Client: What are we starting from?

Consultant: The target is a bacterial histidine kinase, possibly just one domain of it, and the binder is a 94-residue minibinder. Every structure here is computed, and every statement about binding is inferred from those models, with nothing measured.

Client: These are the sequences.

Target: MNILLVDDEKKFASMLAKRLKLRGIKVDYFFDANTAIQRVENCKNYDVAVLDVKMPGMGGIELRRKLSSIDPRMKFIFLTGHGSKNDYKTGISEASYYLPKPLKINDLIETLYVVAPQNEENKNNF

Starting binder: SRRARRFEAAHRVFRRLAAGDGSFSSEDEAVEAVARAARSSGLLFRIYSRIFVQGSRSDDPELARKGRKMLRILRRAVKKNPRLYREFEEVLRE

Backbone model:
């Protein structure tokens, strides 16, 4: 499974990417929306995008719309801040899943394996 | 896949609850729907419990009131499920 991570908090993004890689998950991470869009436009395929909602310039909600227009099969998980109005609005989004900060990494990993388009549901045969 | 479809169905229930704009005909209907969704996905139950706890602690009075209402519904939904009730109480103590 290939993950796109976009979060303007550089230390958080790099640390989260490292922790996911230690769990065998392929992750490319970026600190702004435009570089992430350019990567996807250059035909890099991702199964799930993990997007911070609040970022300078283009936030995660607008970024999702642009990425979805480029690759309609991509799934999205938003990282949301403490007790904000966006937590409730993003909770009503039809195509998106939400995880509150501070992030519990096991919740993210479990969500990734459930929502990824080609998850490991058929690994039952031994 | 069947697992993904069950997850998505539970997610729709929690999204309806979070919207809070009359999508359920009554609080009892919401409690029943949330009870089924929580049994189907403990993950989503934990996630939304944390969202609503954080909302209930907001400086915004509207978000705080909405968060408290959602937590009341969640508590009713899992009150008779010992495992989920313990998870709910743990989230409240965060």

How does the binder sit?

Consultant: Mainly on its first and third helices. From helix 1, Phe7 rests against the target's Tyr97, Val114 and Val115. From helix 3, Ile47 meets the target's Leu99, Arg50 lies along its Pro100-to-Lys104 loop, and Arg46 forms salt bridges with its Asp107 and Glu110.

Client: The first round is R15V, in helix 1. Arg15 only grazes the target's Ile92, Glu94 and Ala95.

Consultant: This is predicted to boost binding, and the edit is kept. Val15 settles against the target's Ile92, Ser93 and Glu94, while the binder's His11 and Arg12 also reach that glutamate. A short hydrophobic side chain probably fits this loop more snugly than a long charged one.

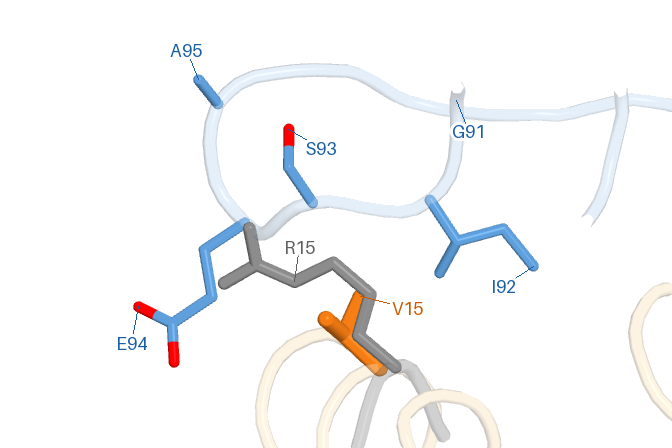
R15V beside target residues Gly91 to Ala95, with the old side chain gray, the new one orange and the target's residues blue. These views use one predicted model apiece and draw its polar contacts as dashes; some don't hold up in repeat predictions, and the text doesn't count them.

Client: What about E32R, in helix 2? Glu32 has no lasting contact with the target.

Consultant: Predicted binding is essentially unchanged, so Glu32 stays. Arginine makes no lasting contact either, which likely explains why reversing the charge matters so little.

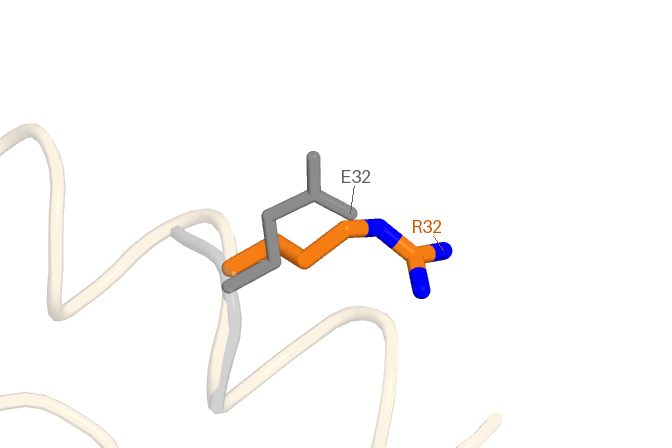
E32R, with no target residue near enough to be drawn.

Client: Next is I47Q, in helix 3, where isoleucine leans on the target's Leu99.

Consultant: The predicted effect is strongly negative, and Ile47 stays. Glutamine still reaches Leu99, but the binder's Arg46 loses its salt bridge to the target's Glu110. A polar amide seems poorly suited to this hydrophobic spot.

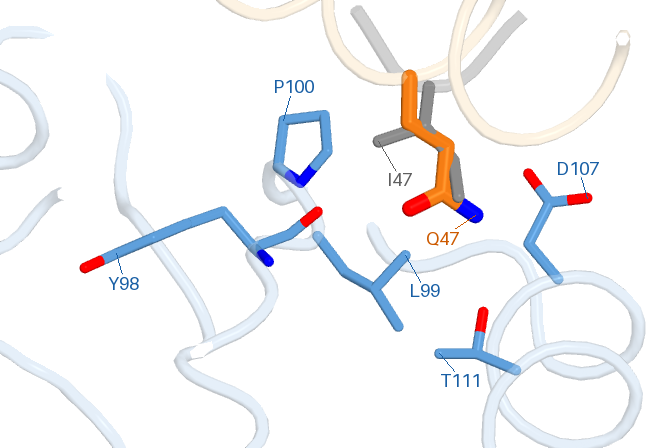
I47Q with the target's Tyr98, Leu99, Pro100, Asp107 and Thr111.

Client: And H11N? In helix 1, His11 touches the target's Glu94 and Tyr97 and hydrogen-bonds to the backbone at Glu94 and Ser96.

Consultant: It is predicted to boost binding and joins the best design so far. Asn11 keeps the Ser96 bond and the Tyr97 contact. The binder's Phe7, Val15 and Ile47 gain contacts with the target's Thr111, Tyr98 and Asp107, respectively. The smaller side chain may let the helices settle closer.

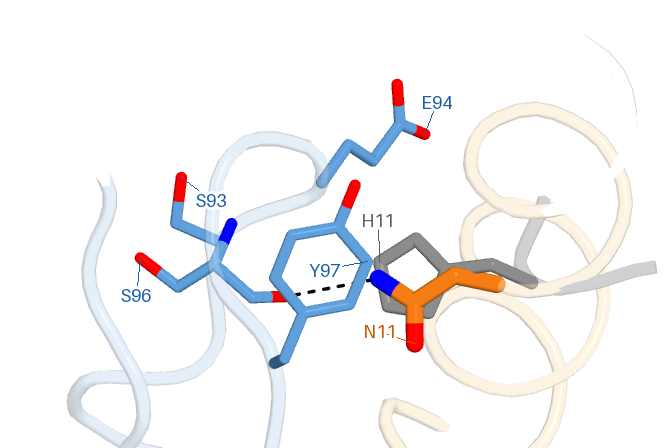
H11N with the target's Ser93, Glu94, Ser96 and Tyr97.

Client: Then comes L63V, in helix 4. Leu63 lies against the target's Tyr88.

Consultant: The predicted effect is neutral, and the edit is set aside. Valine makes no stable contact, so the leucine's contact apparently contributes little.

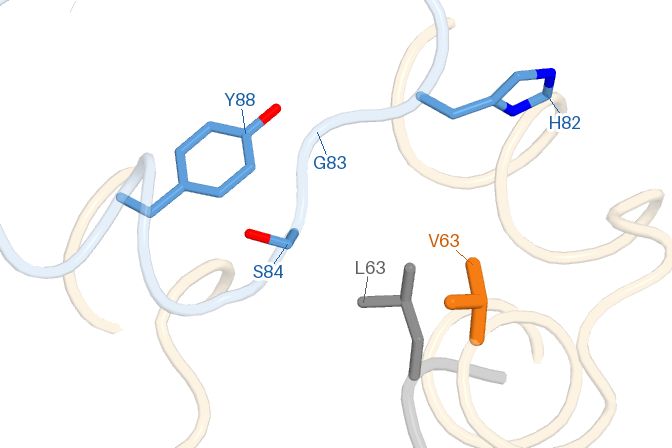
L63V with the target's His82, Gly83, Ser84 and Tyr88.

Client: This round combines A4M, F7V, E8L and L63V. Ala4 brushes the target's Val114, and Glu8 its Tyr97. Phe7 spans its Tyr97, Thr111, Val114 and Val115, and Leu63 meets its Tyr88.

Consultant: Together they are predicted to diminish binding sharply, so none is kept. Val7 holds only the target's Val114, Met4 and Leu8 make glancing contacts, and Val63 meets the target's Lys85. L63V was neutral alone. Losing the phenyl ring is a plausible cause, but it isn't isolated.

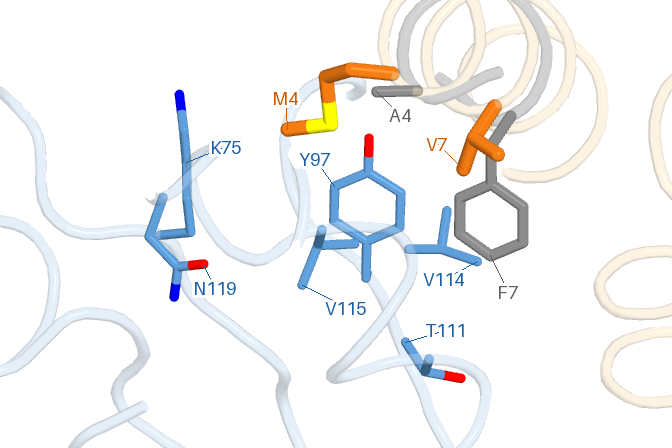
F7V and A4M with target residues including Tyr97, Thr111, Val114 and Val115.

Client: How about S1N, F7A, E8S and R50Y? Ser1 is free of the target, and Phe7 and Glu8 sit as before. Arg50 touches the target's Pro100 and Lys104 and hydrogen-bonds to its Pro102 backbone.

Consultant: The predicted effect is large and negative, and the set is dropped. Ala7 reaches only the target's Val114, and Tyr50 just skims its Pro100. Asn1 stays free, while Ser8 gains a backbone hydrogen bond to the target's Tyr97. The losses at positions 7 and 50 could each be responsible.

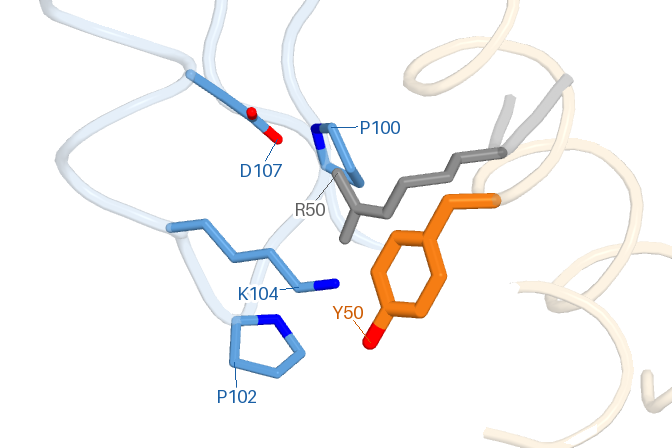
R50Y with the target's Pro100, Pro102, Lys104 and Asp107.

Client: What does L43Y do? Leu43, in helix 3, rests on the target's Asp107 and Glu110.

Consultant: It is predicted to diminish binding, so leucine stays. Tyrosine adds hydrogen bonds to the target's Thr111 and Asp107 backbone, but the binder shifts and its Arg46 loses its salt bridges. The binder's Arg50 picks up Asp107, apparently without making up for that. The ring may be too bulky here.

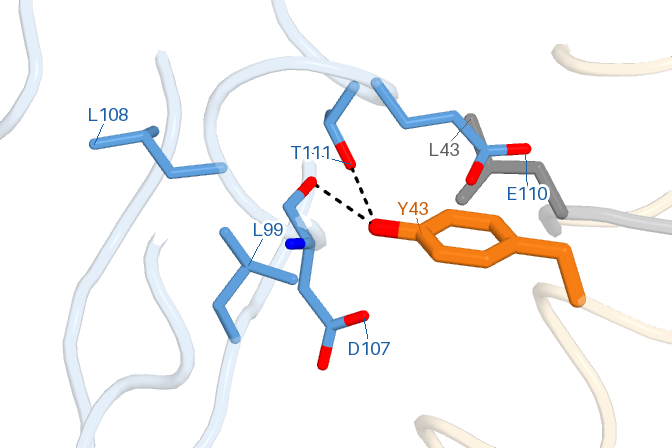
L43Y with the target's Leu99, Asp107, Leu108, Glu110 and Thr111.

Client: Now A19S, in helix 1. Ala19 is just within reach of the target's Tyr88.

Consultant: Binding is predicted to hold level, and Ala19 remains. Serine only brushes the target's Ile92, suggesting a position at the rim.

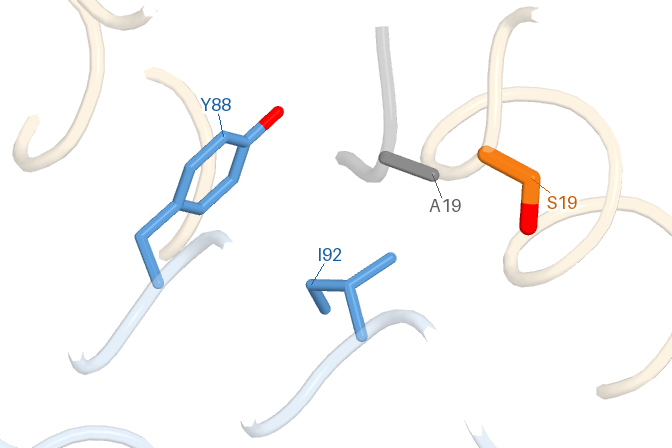
A19S with the target's Tyr88 and Ile92.

Client: Take E8A, Y48F, I51G and Q54S together. Glu8 grazes the target's Tyr97, and Tyr48 its Tyr98. Ile51 contacts its Tyr88 and Pro100, with a backbone hydrogen bond to Tyr88. Gln54 touches its His82 and hydrogen-bonds to its Lys101 backbone.

Consultant: The predicted effect is positive, and all are carried forward. The binder shifts, bringing Ala8 against the target's Tyr97, Phe48 against its Pro100 and Ser54 against its Pro102, while Gly51 makes only light contact. Asn11 trades its bond to the target's Ser96 backbone for one to Tyr98. Smaller side chains may allow a closer fit, though no single edit can be credited.

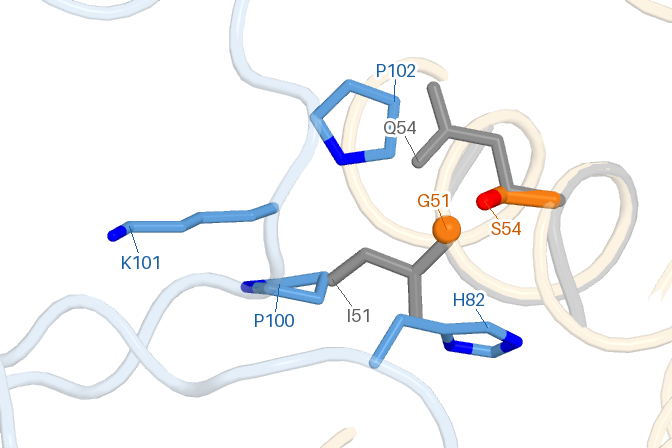
Q54S and I51G with the target's His82, Pro100, Lys101 and Pro102, the old binder laid onto the new pose.

Client: What happens with F48Y, which reverses one of those? Phe48 sits on the target's Pro100.

Consultant: The predicted effect is negligible, so Phe48 stays. Tyrosine keeps that contact and adds a hydrogen bond to the target's Tyr98 backbone. Either ring seems to serve, so Y48F alone is unlikely to explain the previous gain.

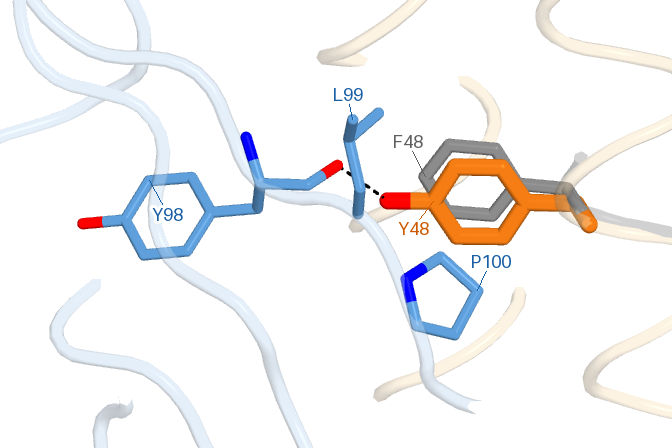
F48Y with the target's Tyr98, Leu99 and Pro100.

Client: And I47Y? Ile47 now nestles among the target's Leu99, Pro100, Leu103 and Asp107.

Consultant: That is predicted to diminish binding greatly, and it is discarded. The model can't place this binder reliably, so there are no new contacts to trust. The ring may simply be too large for the space.

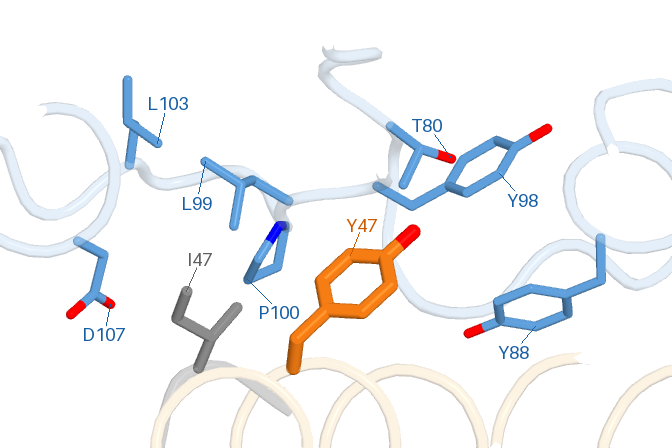
I47Y with target residues including Leu99, Pro100, Leu103 and Asp107.

Client: Next is A19M, where alanine still only skims the target's Tyr88.

Consultant: Predicted binding hardly moves, and alanine is retained. Methionine makes fuller contact with Tyr88, but extra contact at this edge appears to count for little.

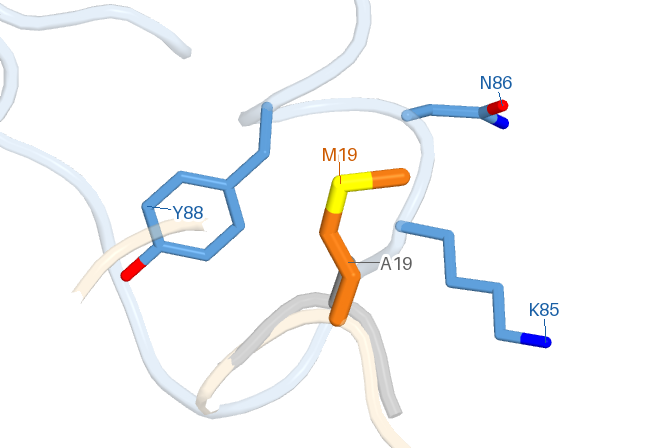
A19M with the target's Lys85, Asn86 and Tyr88.

Client: What about S1Q, A4M, A19N and L43F? Ser1 is free, Ala4 brushes the target's Tyr97 and Val114, and Ala19 its Tyr88. Leu43 lies on its Asp107 and Glu110.

Consultant: The predicted effect is strongly negative, and none is adopted. Gln1 stays free, Met4 remains marginal, and Asn19 hydrogen-bonds to the target's Tyr88 backbone. Phe43 keeps leucine's partners, but the binder's Arg46 loses the target's Glu110. That echoes L43Y and casts suspicion on the ring, without isolating it.

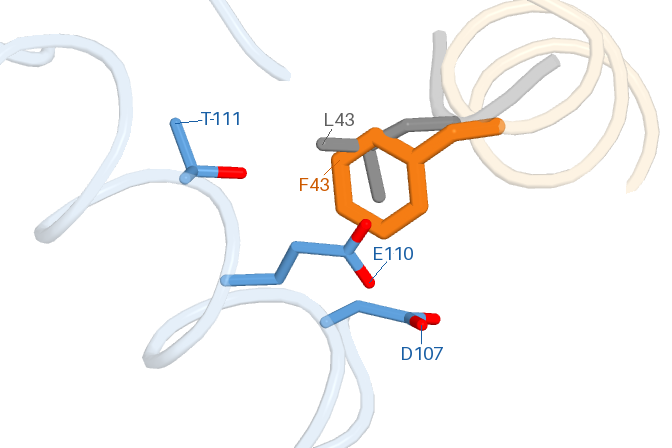
L43F with the target's Asp107, Glu110 and Thr111.

Client: L43Y comes up again, now in the shifted design. Leu43 still touches the target's Asp107 and Glu110.

Consultant: Here it is predicted to diminish binding severely, so Leu43 stays. Tyrosine hydrogen-bonds to the target's Thr111 and Asp107, yet the binder's Arg46 loses the target's Glu110, and Ile47 loses its Leu103. A ring here seems to unsettle its neighbours.

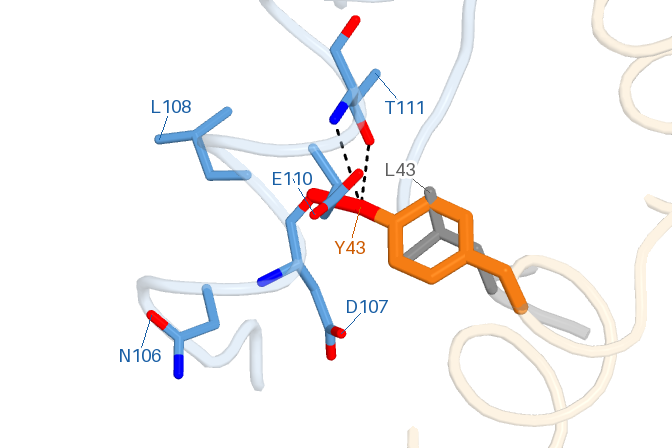
L43Y with the target's Asn106, Asp107, Leu108, Glu110 and Thr111.

Client: How does I47H fare? Ile47 has the same partners, the target's Leu99, Pro100, Leu103 and Asp107.

Consultant: The predicted effect is heavily negative, and isoleucine remains. Histidine keeps the hydrophobic partners and hydrogen-bonds to the Pro100 backbone, but the binder's Arg46 loses its salt bridges. With glutamine and tyrosine, this suggests the site wants a compact, nonpolar side chain.

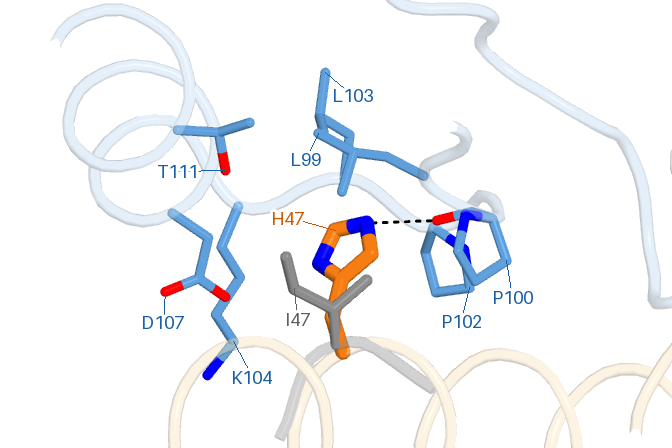
I47H with target residues including Leu99, Pro100, Leu103 and Asp107.

Client: Then R12H, in helix 1. Arg12 lies against the target's Ile92.

Consultant: No real change in binding is predicted, and Arg12 stays. Histidine makes the same contact, so arginine's charge is probably unimportant here.

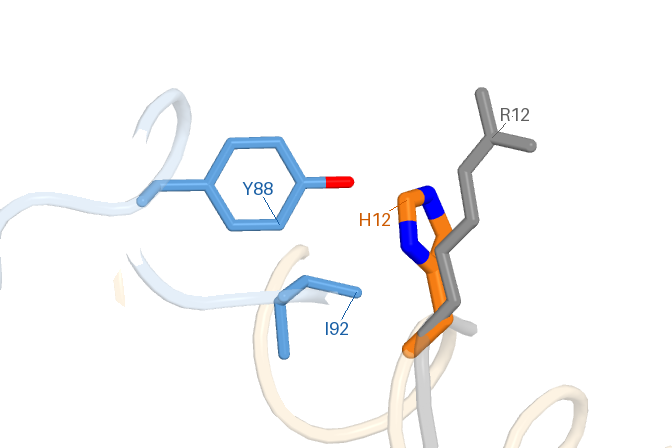
R12H with the target's Tyr88 and Ile92.

Client: And F7Y, A19V, R46P and I47V? Phe7 covers the target's Tyr97, Thr111, Val114 and Val115, and Ala19 grazes its Tyr88. Arg46 pairs with its Asp107 and Glu110, and Ile47 sits in the Leu99 pocket.

Consultant: The combination is predicted to diminish binding by a wide margin and isn't kept. Tyr7 hydrogen-bonds to the target's Thr111 but loses Val115, and Val19 meets its Tyr88. Pro46 forms no salt bridges, and Val47 loses the target's Leu99 and Leu103. Proline may also distort helix 3, but the causes can't be separated.

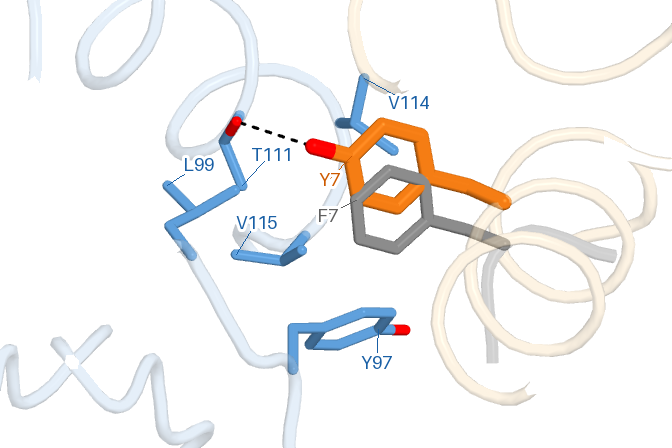
F7Y with the target's Tyr97, Leu99, Thr111, Val114 and Val115.

Client: Which design comes out best overall?

Consultant: The one carrying R15V, H11N, E8A, Y48F, I51G and Q54S. It is predicted to bind far better than the start, and its interface is modelled with confidence.

Final binder: SRRARRFAAANRVFVRLAAGDGSFSSEDEAVEAVARAARSSGLLFRIFSRGFVSGSRSDDPELARKGRKMLRILRRAVKKNPRLYREFEEVLRE

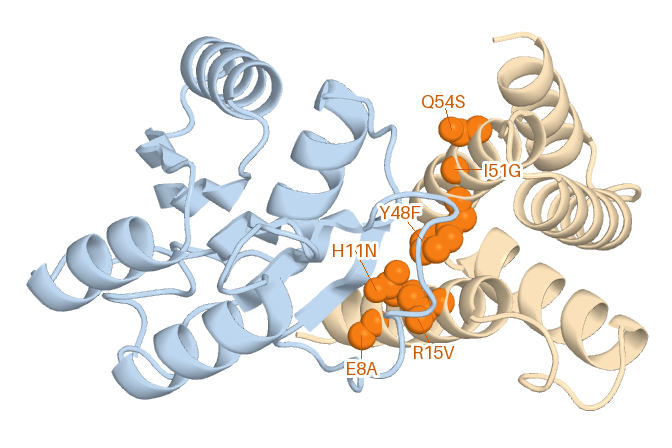
The final complex, with the target pale blue, the binder pale orange and the side chains that differ from the start as orange spheres.

Client: So what does this target want from a binder?

Consultant: On helix 1, the predictions favor valine at 15 against the target's Tyr88, Ile92 and Tyr98, and asparagine at 11 bonding to its strand backbone. Phe7 covers its Tyr97, Val114 and Val115 and looks worth keeping, though it was only changed alongside other edits.

On helix 3, they favor isoleucine at 47 among the target's Leu99, Pro100 and Leu103, and leucine at 43. Arg46 pairs with the target's Asp107 and Glu110, and Arg50 with its Asp107, though neither was changed alone. Either phenylalanine or tyrosine suits 48, and small residues at 8, 51 and 54 are favored as a group. Binder positions 12, 19, 32 and 63 appear tolerant.

The predictions argue against rings at 43, polar or bulky residues at 47, and new hydrogen bonds that come at the expense of Arg46's salt bridges.